Nanobody designs against a MerR family transcriptional regulator

The starting design is a 118-residue nanobody (VHH), modelled with its three CDR loops and part of its framework lying against a MerR family transcriptional regulator from Propionibacteriaceae. Nothing here is measured in the lab: every structure and every effect comes from computed predictions.

Target sequence: MASTLGIDMGDKVKADVSNATATMTIGRLAEATGASARSLRHYEANGLISAERDSSDYRRYRTGTIERVQRIRRLLGAGFNLAEVAILLPCMDEDPERIDICPQVAGVVHEKLDALLSQSRELAQQRDQIRALIA

Starting nanobody sequence: EVQLVESGGGLVQPGGSLRLSCAASDYISSFFLMGWYRQAPGKGREFVAAIIITGDTAYADSVKGRFTISRDNSKNTVYLQMNSLRAEDTAVYYCAARRTVYSAYYYWGQGTQVTVSS

Modelled complex:
Amino acid sequence: MASTLGIDMGDKVKADVSNATATMTIGRLAEATGASARSLRHYEANGLISAERDSSDYRRYRTGTIERVQRIRRLLGAGFNLAEVAILLPCMDEDPERIDICPQVAGVVHEKLDALLSQSRELAQQRDQIRALIA
Amino acid sequence: EVQLVESGGGLVQPGGSLRLSCAASDYISSFFLMGWYRQAPGKGREFVAAIIITGDTAYADSVKGRFTISRDNSKNTVYLQMNSLRAEDTAVYYCAARRTVYSAYYYWGQGTQVTVSS
């Protein structure tokens, strides 16, 4: 038993359930991620991030939201839509040091990559055509 | 306990259509995401389509333009309309649901067989 069950197993469970993370305002989250407050509210409205309400009814975001916003922005920047982001995020949260894709959704990522590679080849051909015209 | 029950599978010829339904024991409006995955014999389960609470959708490229996911909150049901079916669409189709964007946990149905064969 890696932890003392009576005390340590209770501590492990309490740590998971009672782990109070520091929270921040939308302004601090925007500074930490480079996202605008408008974008952050958009992500929240679409269920990609979640805010708690403090006793004064202001939005508060847990510190872990910084990394989630960064991943959301990375996926959106790669051309995924919000629903695609939603299916990919849990796989990225499981291994933050690697962008590993769960086997169930690997096709979505591979298909996006194939589309981008095709676009890159088209752009390279256009570049080469222009280079030839000005040689 | 959440239960998802698929129906509408069957045998269809190439080029045919089927509509799958997924009924939920909880309100479907309580799930952030609902969708369809499929598993062909000897292969891993793969994504087919999803709809999130805002109505935005995602599709695997292999089904875009042929399959449409939709939901009807009043019937508490999510649908997958499958048109222009091909042999490679043959699989067990699973309804899936996820409560929040934070959880990696999916609720799964038991699956419905779709067979596309001449």

Numbering runs sequentially along each chain and follows no antibody scheme. The binder's CDR2 lies along target N46 and the start of a helix at N81 to E84. CDR1 reaches target G47, A86 and I87, while CDR3 meets the target loop from G47 to S50, as well as R68, A86 and P90. The framework leans on target I87, Q104, V108 and E111. Each design below is made from, and compared with, the baseline, meaning the best design up to that point.

The first design is L33Q, in CDR1, where the binder's leucine rests against target I87. The replacement is predicted to hurt binding. The model can no longer place the binder with confidence, so there are no new contacts to read. Glutamine probably brings a polar amide to a spot where two hydrocarbon side chains shield each other from water.

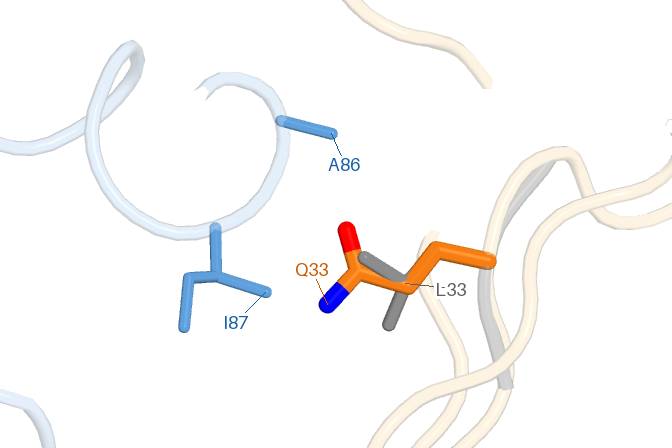
L33Q beside target A86 and I87, with the variant laid onto the earlier design's pose, the old side chain in gray, the new one in orange and target residues in blue. In every panel, a dashed line is a polar contact in that particular model; some don't hold up in repeat predictions, and the text doesn't count them.

Next is A58I, in CDR2. The binder's alanine sits against target A83 and E84. Once this replacement is made, the binder is expected to grip the target more loosely than the baseline does. No reliable pose emerges. A methyl group lets the two chains come close, and branched isoleucine may need more room than the helix leaves.

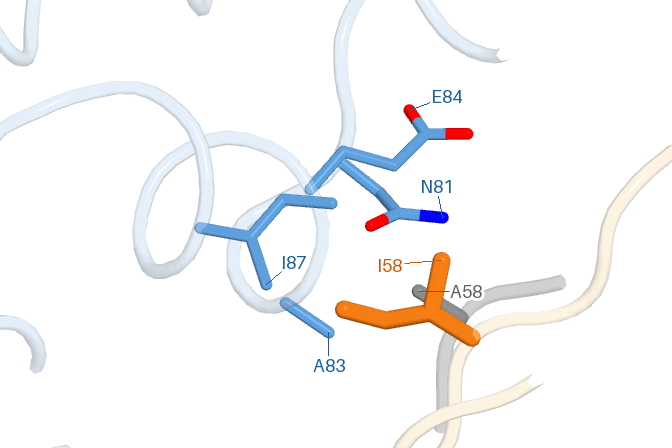
A58I with target N81, A83, E84 and I87.

D56F replaces a CDR2 aspartate that only grazes target N46, L82 and A83. Predicted binding is essentially unaffected, and the baseline keeps its aspartate. The phenylalanine makes fuller contact with target N46 and L82. The position seems open enough to take a ring, but more contact does not by itself make a better design.

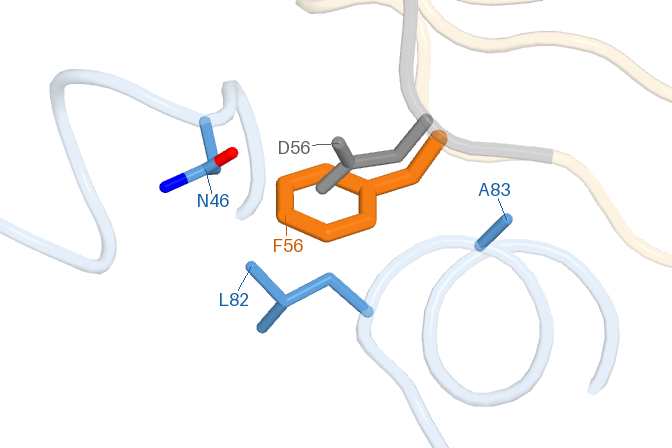
D56F with target N46, L82 and A83.

A58F returns to the binder alanine facing target A83 and E84. Carrying it, the binder is impaired in predicted binding relative to the baseline. Its placement on the target becomes uncertain. A flat aromatic ring and a branched aliphatic chain both lose here, which points to size as the likely problem.

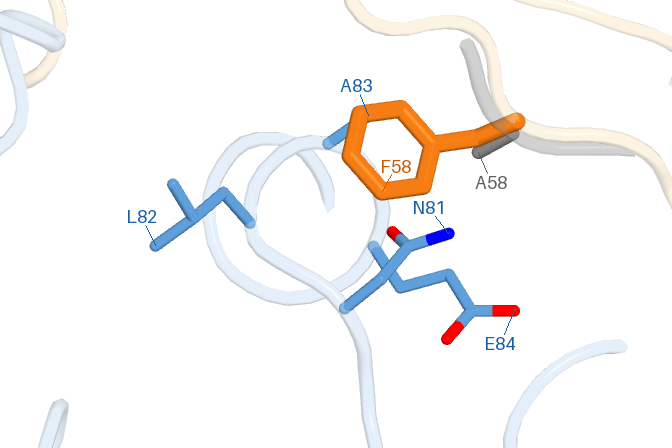
A58F with target N81 to E84, the variant laid onto the earlier design's pose.

L33I/Y102R changes two loops. Binder L33 touches target I87, while Y102 in CDR3 hydrogen bonds to the backbone of target S50 and lies against R68. The computed consequence for complex formation is a loss. The model settles on no dependable arrangement. Arginine could be repelled by target R68, and isoleucine, which branches nearer the backbone, could fit differently from leucine, but the two effects cannot be separated.

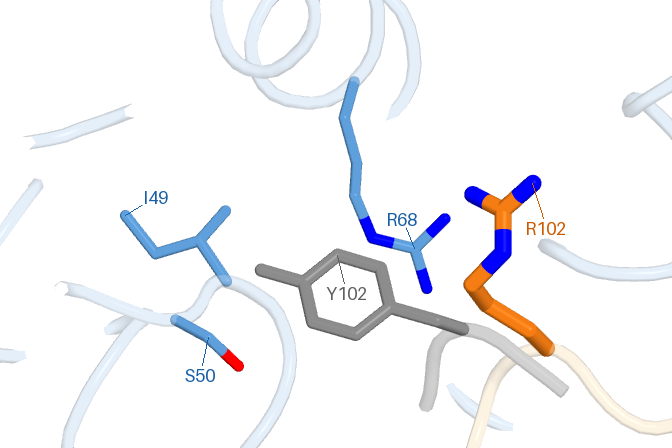
Y102R, from the L33I/Y102R design, with target I49, S50 and R68.

T54N alters a CDR2 threonine that rests on target N46. In the prediction it seems to help binding, and this design becomes the baseline. The asparagine keeps the contact and adds a hydrogen bond to N46, plausibly because two amides offer each other both donors and acceptors. Elsewhere, binder F32 reaches target N46, binder K64 forms a salt bridge with target E111, and binder R98 leaves target P90. The gain may therefore involve a wider resettling of the interface.

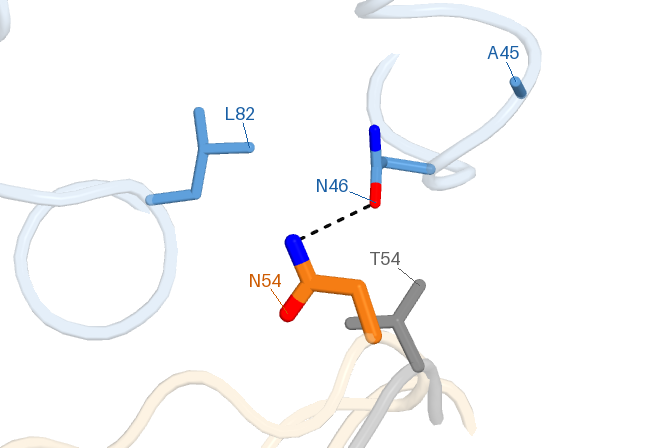
T54N with target A45, N46 and L82.

I52L/D56S makes two replacements in CDR2. Binder I52 lies against target L82 and A83, and D56 brushes target N81, L82 and A83. With both made, the modelled grip is looser than the baseline's. The pose is too uncertain to interpret. A reshaped hydrophobic side chain or a shorter, uncharged one could each unsettle the loop, and this design does not say which.

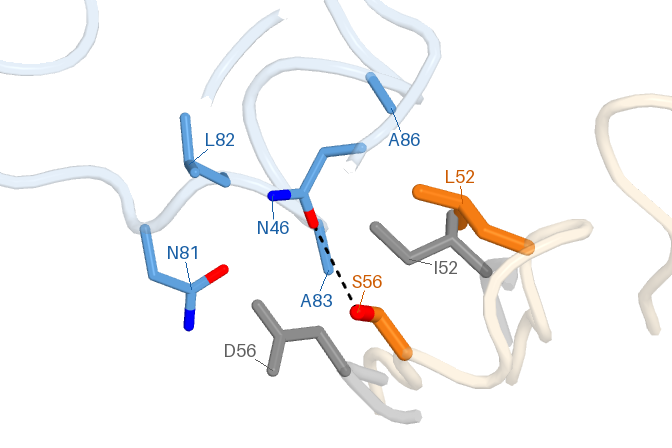
I52L/D56S with target N46, N81, L82, A83 and A86.

N54T/A104P restores the binder's original threonine, in place of the asparagine bonded to target N46, and puts proline at a CDR3 alanine with no steady target contact. Predicted binding is diminished. No trustworthy complex is obtained. Undoing the earlier gain could account for this, although proline may also restrict the shape of CDR3.

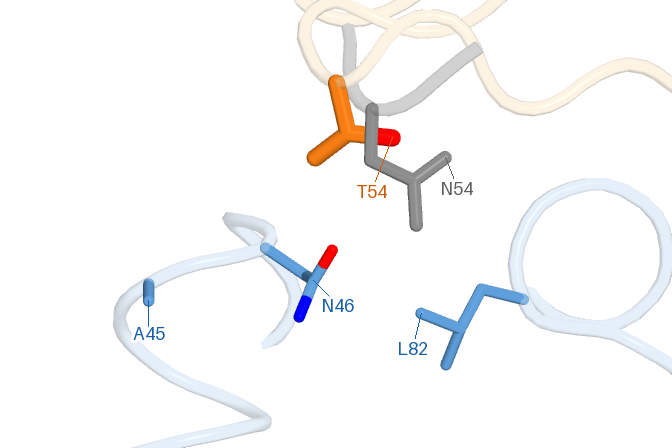
N54T, from the N54T/A104P design, with target A45, N46 and L82.

R98K/Y106N lies wholly in CDR3. Binder R98 hydrogen bonds to the backbone of target A86, and Y106 makes glancing contact with target I87. Carrying the pair, the binder is severely impaired in predicted binding. It has no convincing position on the target. Lysine keeps the charge but lacks arginine's reach and broad hydrogen-bonding group, while losing the tyrosine ring may remove support for the loop. Either or both could be responsible.

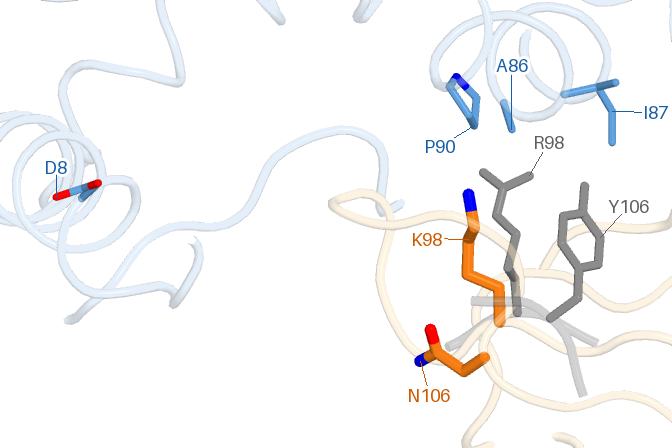
R98K/Y106N with target D8, A86, I87 and P90.

N54T/T100S again removes the binder asparagine that bonds to target N46, this time along with a CDR3 threonine that has no lasting target contact. The result is a loss in predicted binding. S100 also stays off the target, and T54 both touches N46 and hydrogen bonds to it, so that bond alone cannot explain the apparent preference for asparagine. Binder Y102 gains contacts with target I49 and S50, but binder L33 and A50 lose target I87, and binder V101 loses target A86. Giving up those hydrophobic contacts may be the cost, though it cannot be assigned to one replacement.

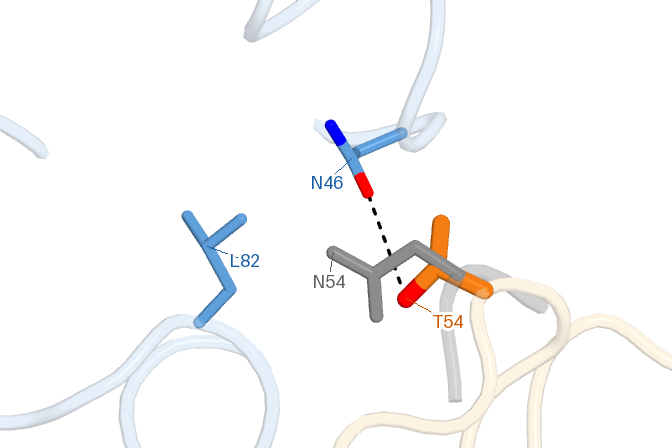
N54T, from the N54T/T100S design, with target N46 and L82.

I52L is now made alone, at the binder isoleucine that meets target L82 and A83. It appears to hurt predicted binding badly. The model cannot dock the variant with any assurance. On this baseline, moving a single methyl branch is enough for a large loss without D56S, and the contacts do not show why.

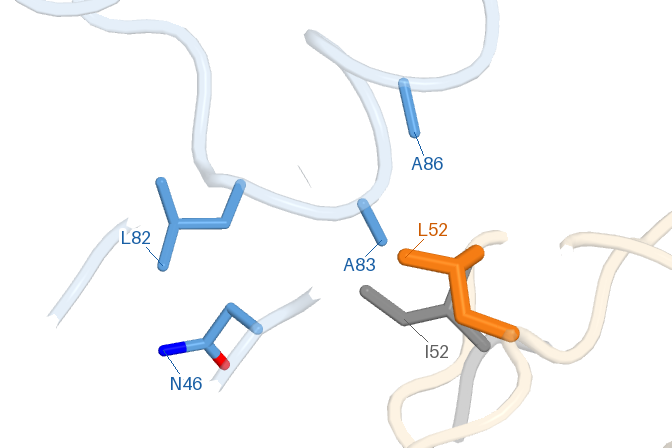
I52L with target N46, L82, A83 and A86.

R98L replaces the binder arginine that bonds to the backbone of target A86. Once it is made, the binder is expected to hold the target more loosely than the baseline does. The leucine only skims target P90. Binder Y102 picks up target I49 and S50, while binder A50 loses target I87 and binder V101 loses target A86. Leucine has no side-chain donor for a backbone carbonyl, so the arginine's bond probably helps hold CDR3 in place.

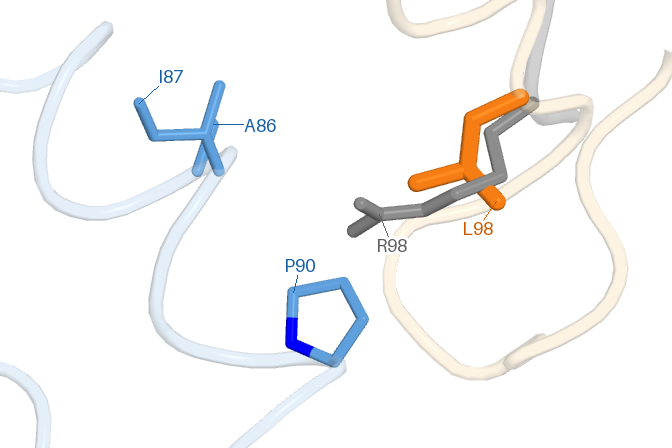
R98L with target A86, I87 and P90.

V101T/A104D makes two CDR3 positions polar. Binder V101 lies against target L48 and A86, and A104 has no consistent target contact. Predicted binding is greatly enhanced, and the pair is carried into the new baseline. T101 sits against target G47 and L48, hydrogen bonds to their backbone, and bonds to target R68 through both its backbone and its side chain. D104 lightly touches target P90. Binder D56 also closes on target N81 and bonds to the L82 backbone, binder Y102 meets target S50, and binder N54 loses its hydrogen bond to target N46. Threonine has nearly valine's shape but adds a hydroxyl, which should suit a loop with exposed backbone groups. That is an attractive explanation, but neither replacement is tested alone.

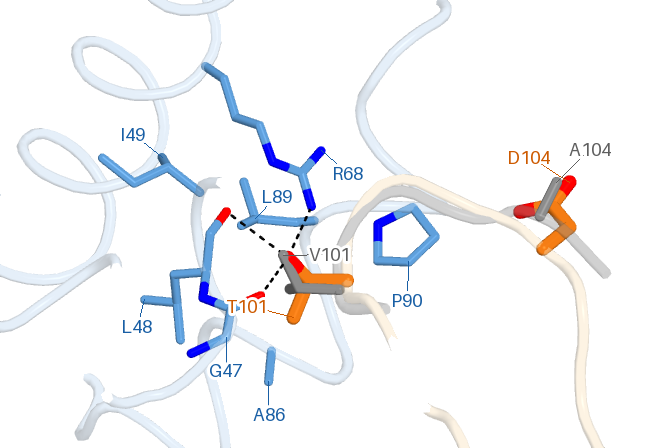
V101T/A104D with target G47, L48, I49, R68, A86, L89 and P90.

D104P replaces the binder's new aspartate, which just reaches target P90. Relative to the baseline, the binder carrying it is impaired in modelled binding. The proline makes no steady target contact. Binder Y102 gains a hydrogen bond to target T65, while binder D56 loses its hold on target N81 and L82. Position 104 may act through loop shape. Since proline constrains the backbone, this loss does not show that aspartate is better than the original alanine.

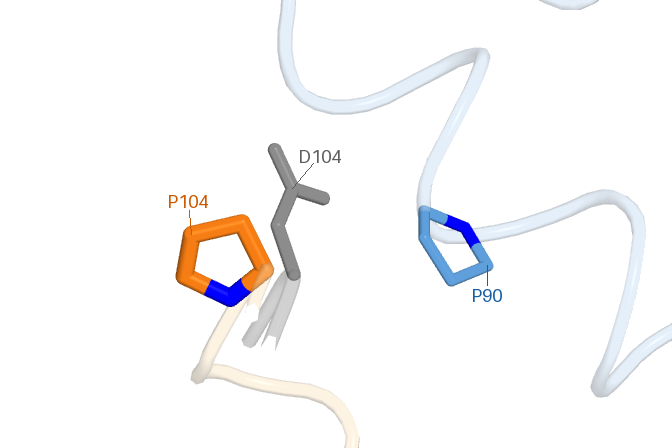
D104P with target P90.

I52N/N54F swaps polar and hydrophobic character at two CDR2 sites. Binder I52 touches target N46, L82 and A83, and N54 rests on target N46. The computed consequence is a large loss. No credible binding geometry remains. An amide against the nonpolar L82 and A83 and a bulky ring against polar N46 are both plausible mismatches, and their shares are unknown.

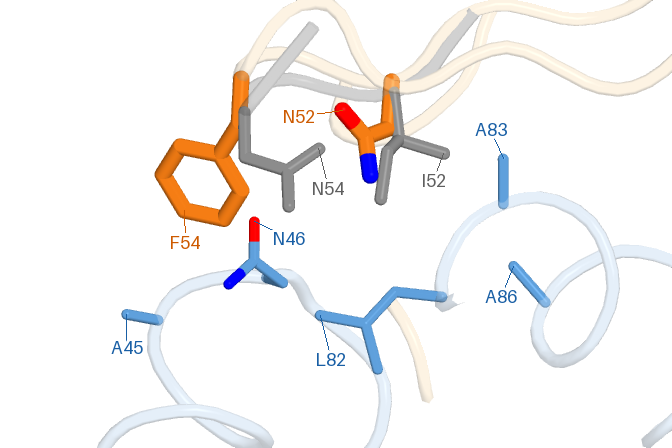
I52N/N54F with target A45, N46, L82, A83 and A86, the variant laid onto the earlier design's pose.

A58F is made on the current baseline, where the binder's alanine still faces target A83 and E84. It is predicted to hurt binding severely. Again the model finds no secure placement. The changes elsewhere in the binder do not seem to have made room for a ring beside this helix.

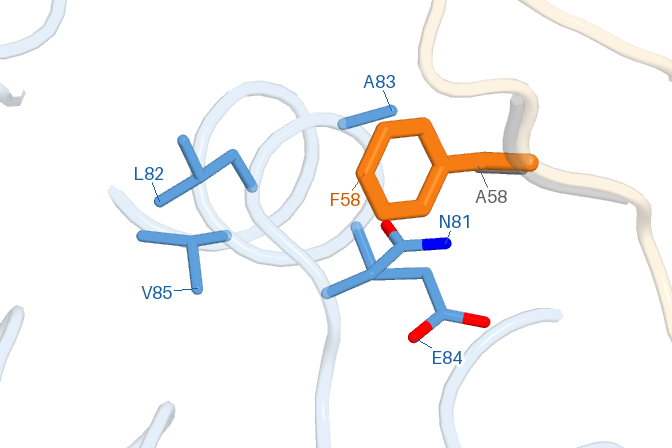
A58F with target N81 to V85, the variant laid onto the earlier design's pose.

I52L is also made on this baseline, where the binder's isoleucine contacts target N46, L82 and A83. With it, the binder is expected to grip the target more tightly than the baseline does, and the replacement is kept. Leucine touches the same target residues. Binder K64 loses its salt bridge to target E111 and binder T101 loses its contact with target G47, so the contacts do not explain the gain. The same replacement gave a large loss before V101T/A104D. Those changes may have reseated CDR2 so that leucine fits, and a result on one baseline evidently need not carry over to another.

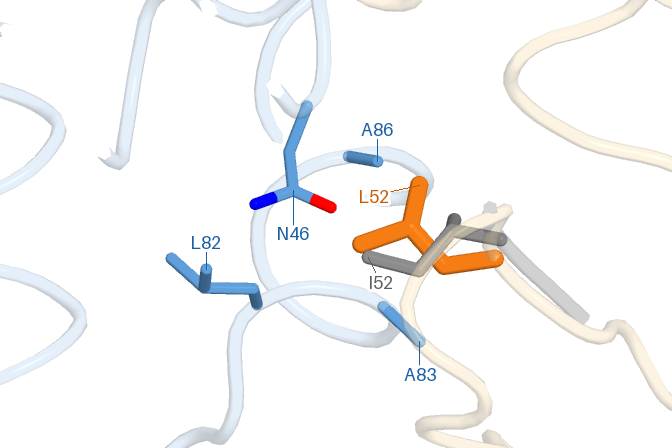
I52L with target N46, L82, A83 and A86.

The best design overall carries I52L/T54N/V101T/A104D. Its predicted binding is far better than the starting design's, and its interface is modelled with confidence.

Final nanobody sequence: EVQLVESGGGLVQPGGSLRLSCAASDYISSFFLMGWYRQAPGKGREFVAAILINGDTAYADSVKGRFTISRDNSKNTVYLQMNSLRAEDTAVYYCAARRTTYSDYYYWGQGTQVTVSS

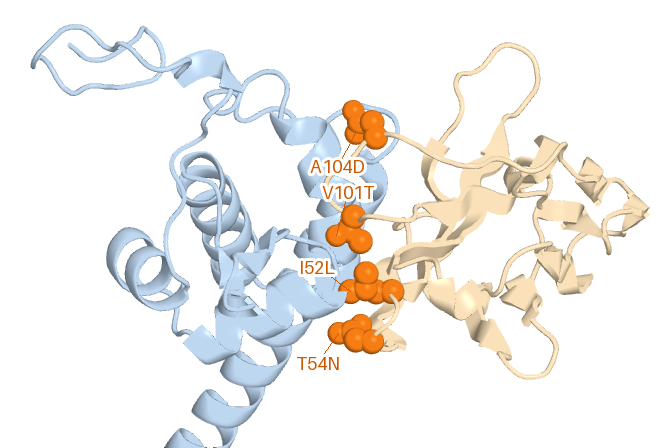
The whole final complex, with the target in pale blue, the binder in pale orange and the side chains that differ from the start as orange spheres.

The predictions favor a binder that covers target I87 with hydrophobic side chains, here L33, F47 and A50, and follows the start of that helix closely with CDR2. They favor a small alanine at binder position 58, against target A83 and E84, and an aliphatic residue at 52, against L82 and A83, with the choice of leucine or isoleucine depending on the rest of the design. Asparagine is preferred at binder position 54, beside target N46, and arginine at 98, where it bonds to the target A86 backbone. In CDR3, T101 and D104 are favored as a pair, while Y102 stays against target I49 and S50. The framework completes the interface along target Q104 to E111, though only F47's neighbours in the CDRs, and none of the framework positions, are varied here. Binder position 56 tolerates a ring on the starting design, without predicted benefit. The replacements to avoid are bulk at binder position 58, glutamine at 33, leucine at 98 and proline at 104.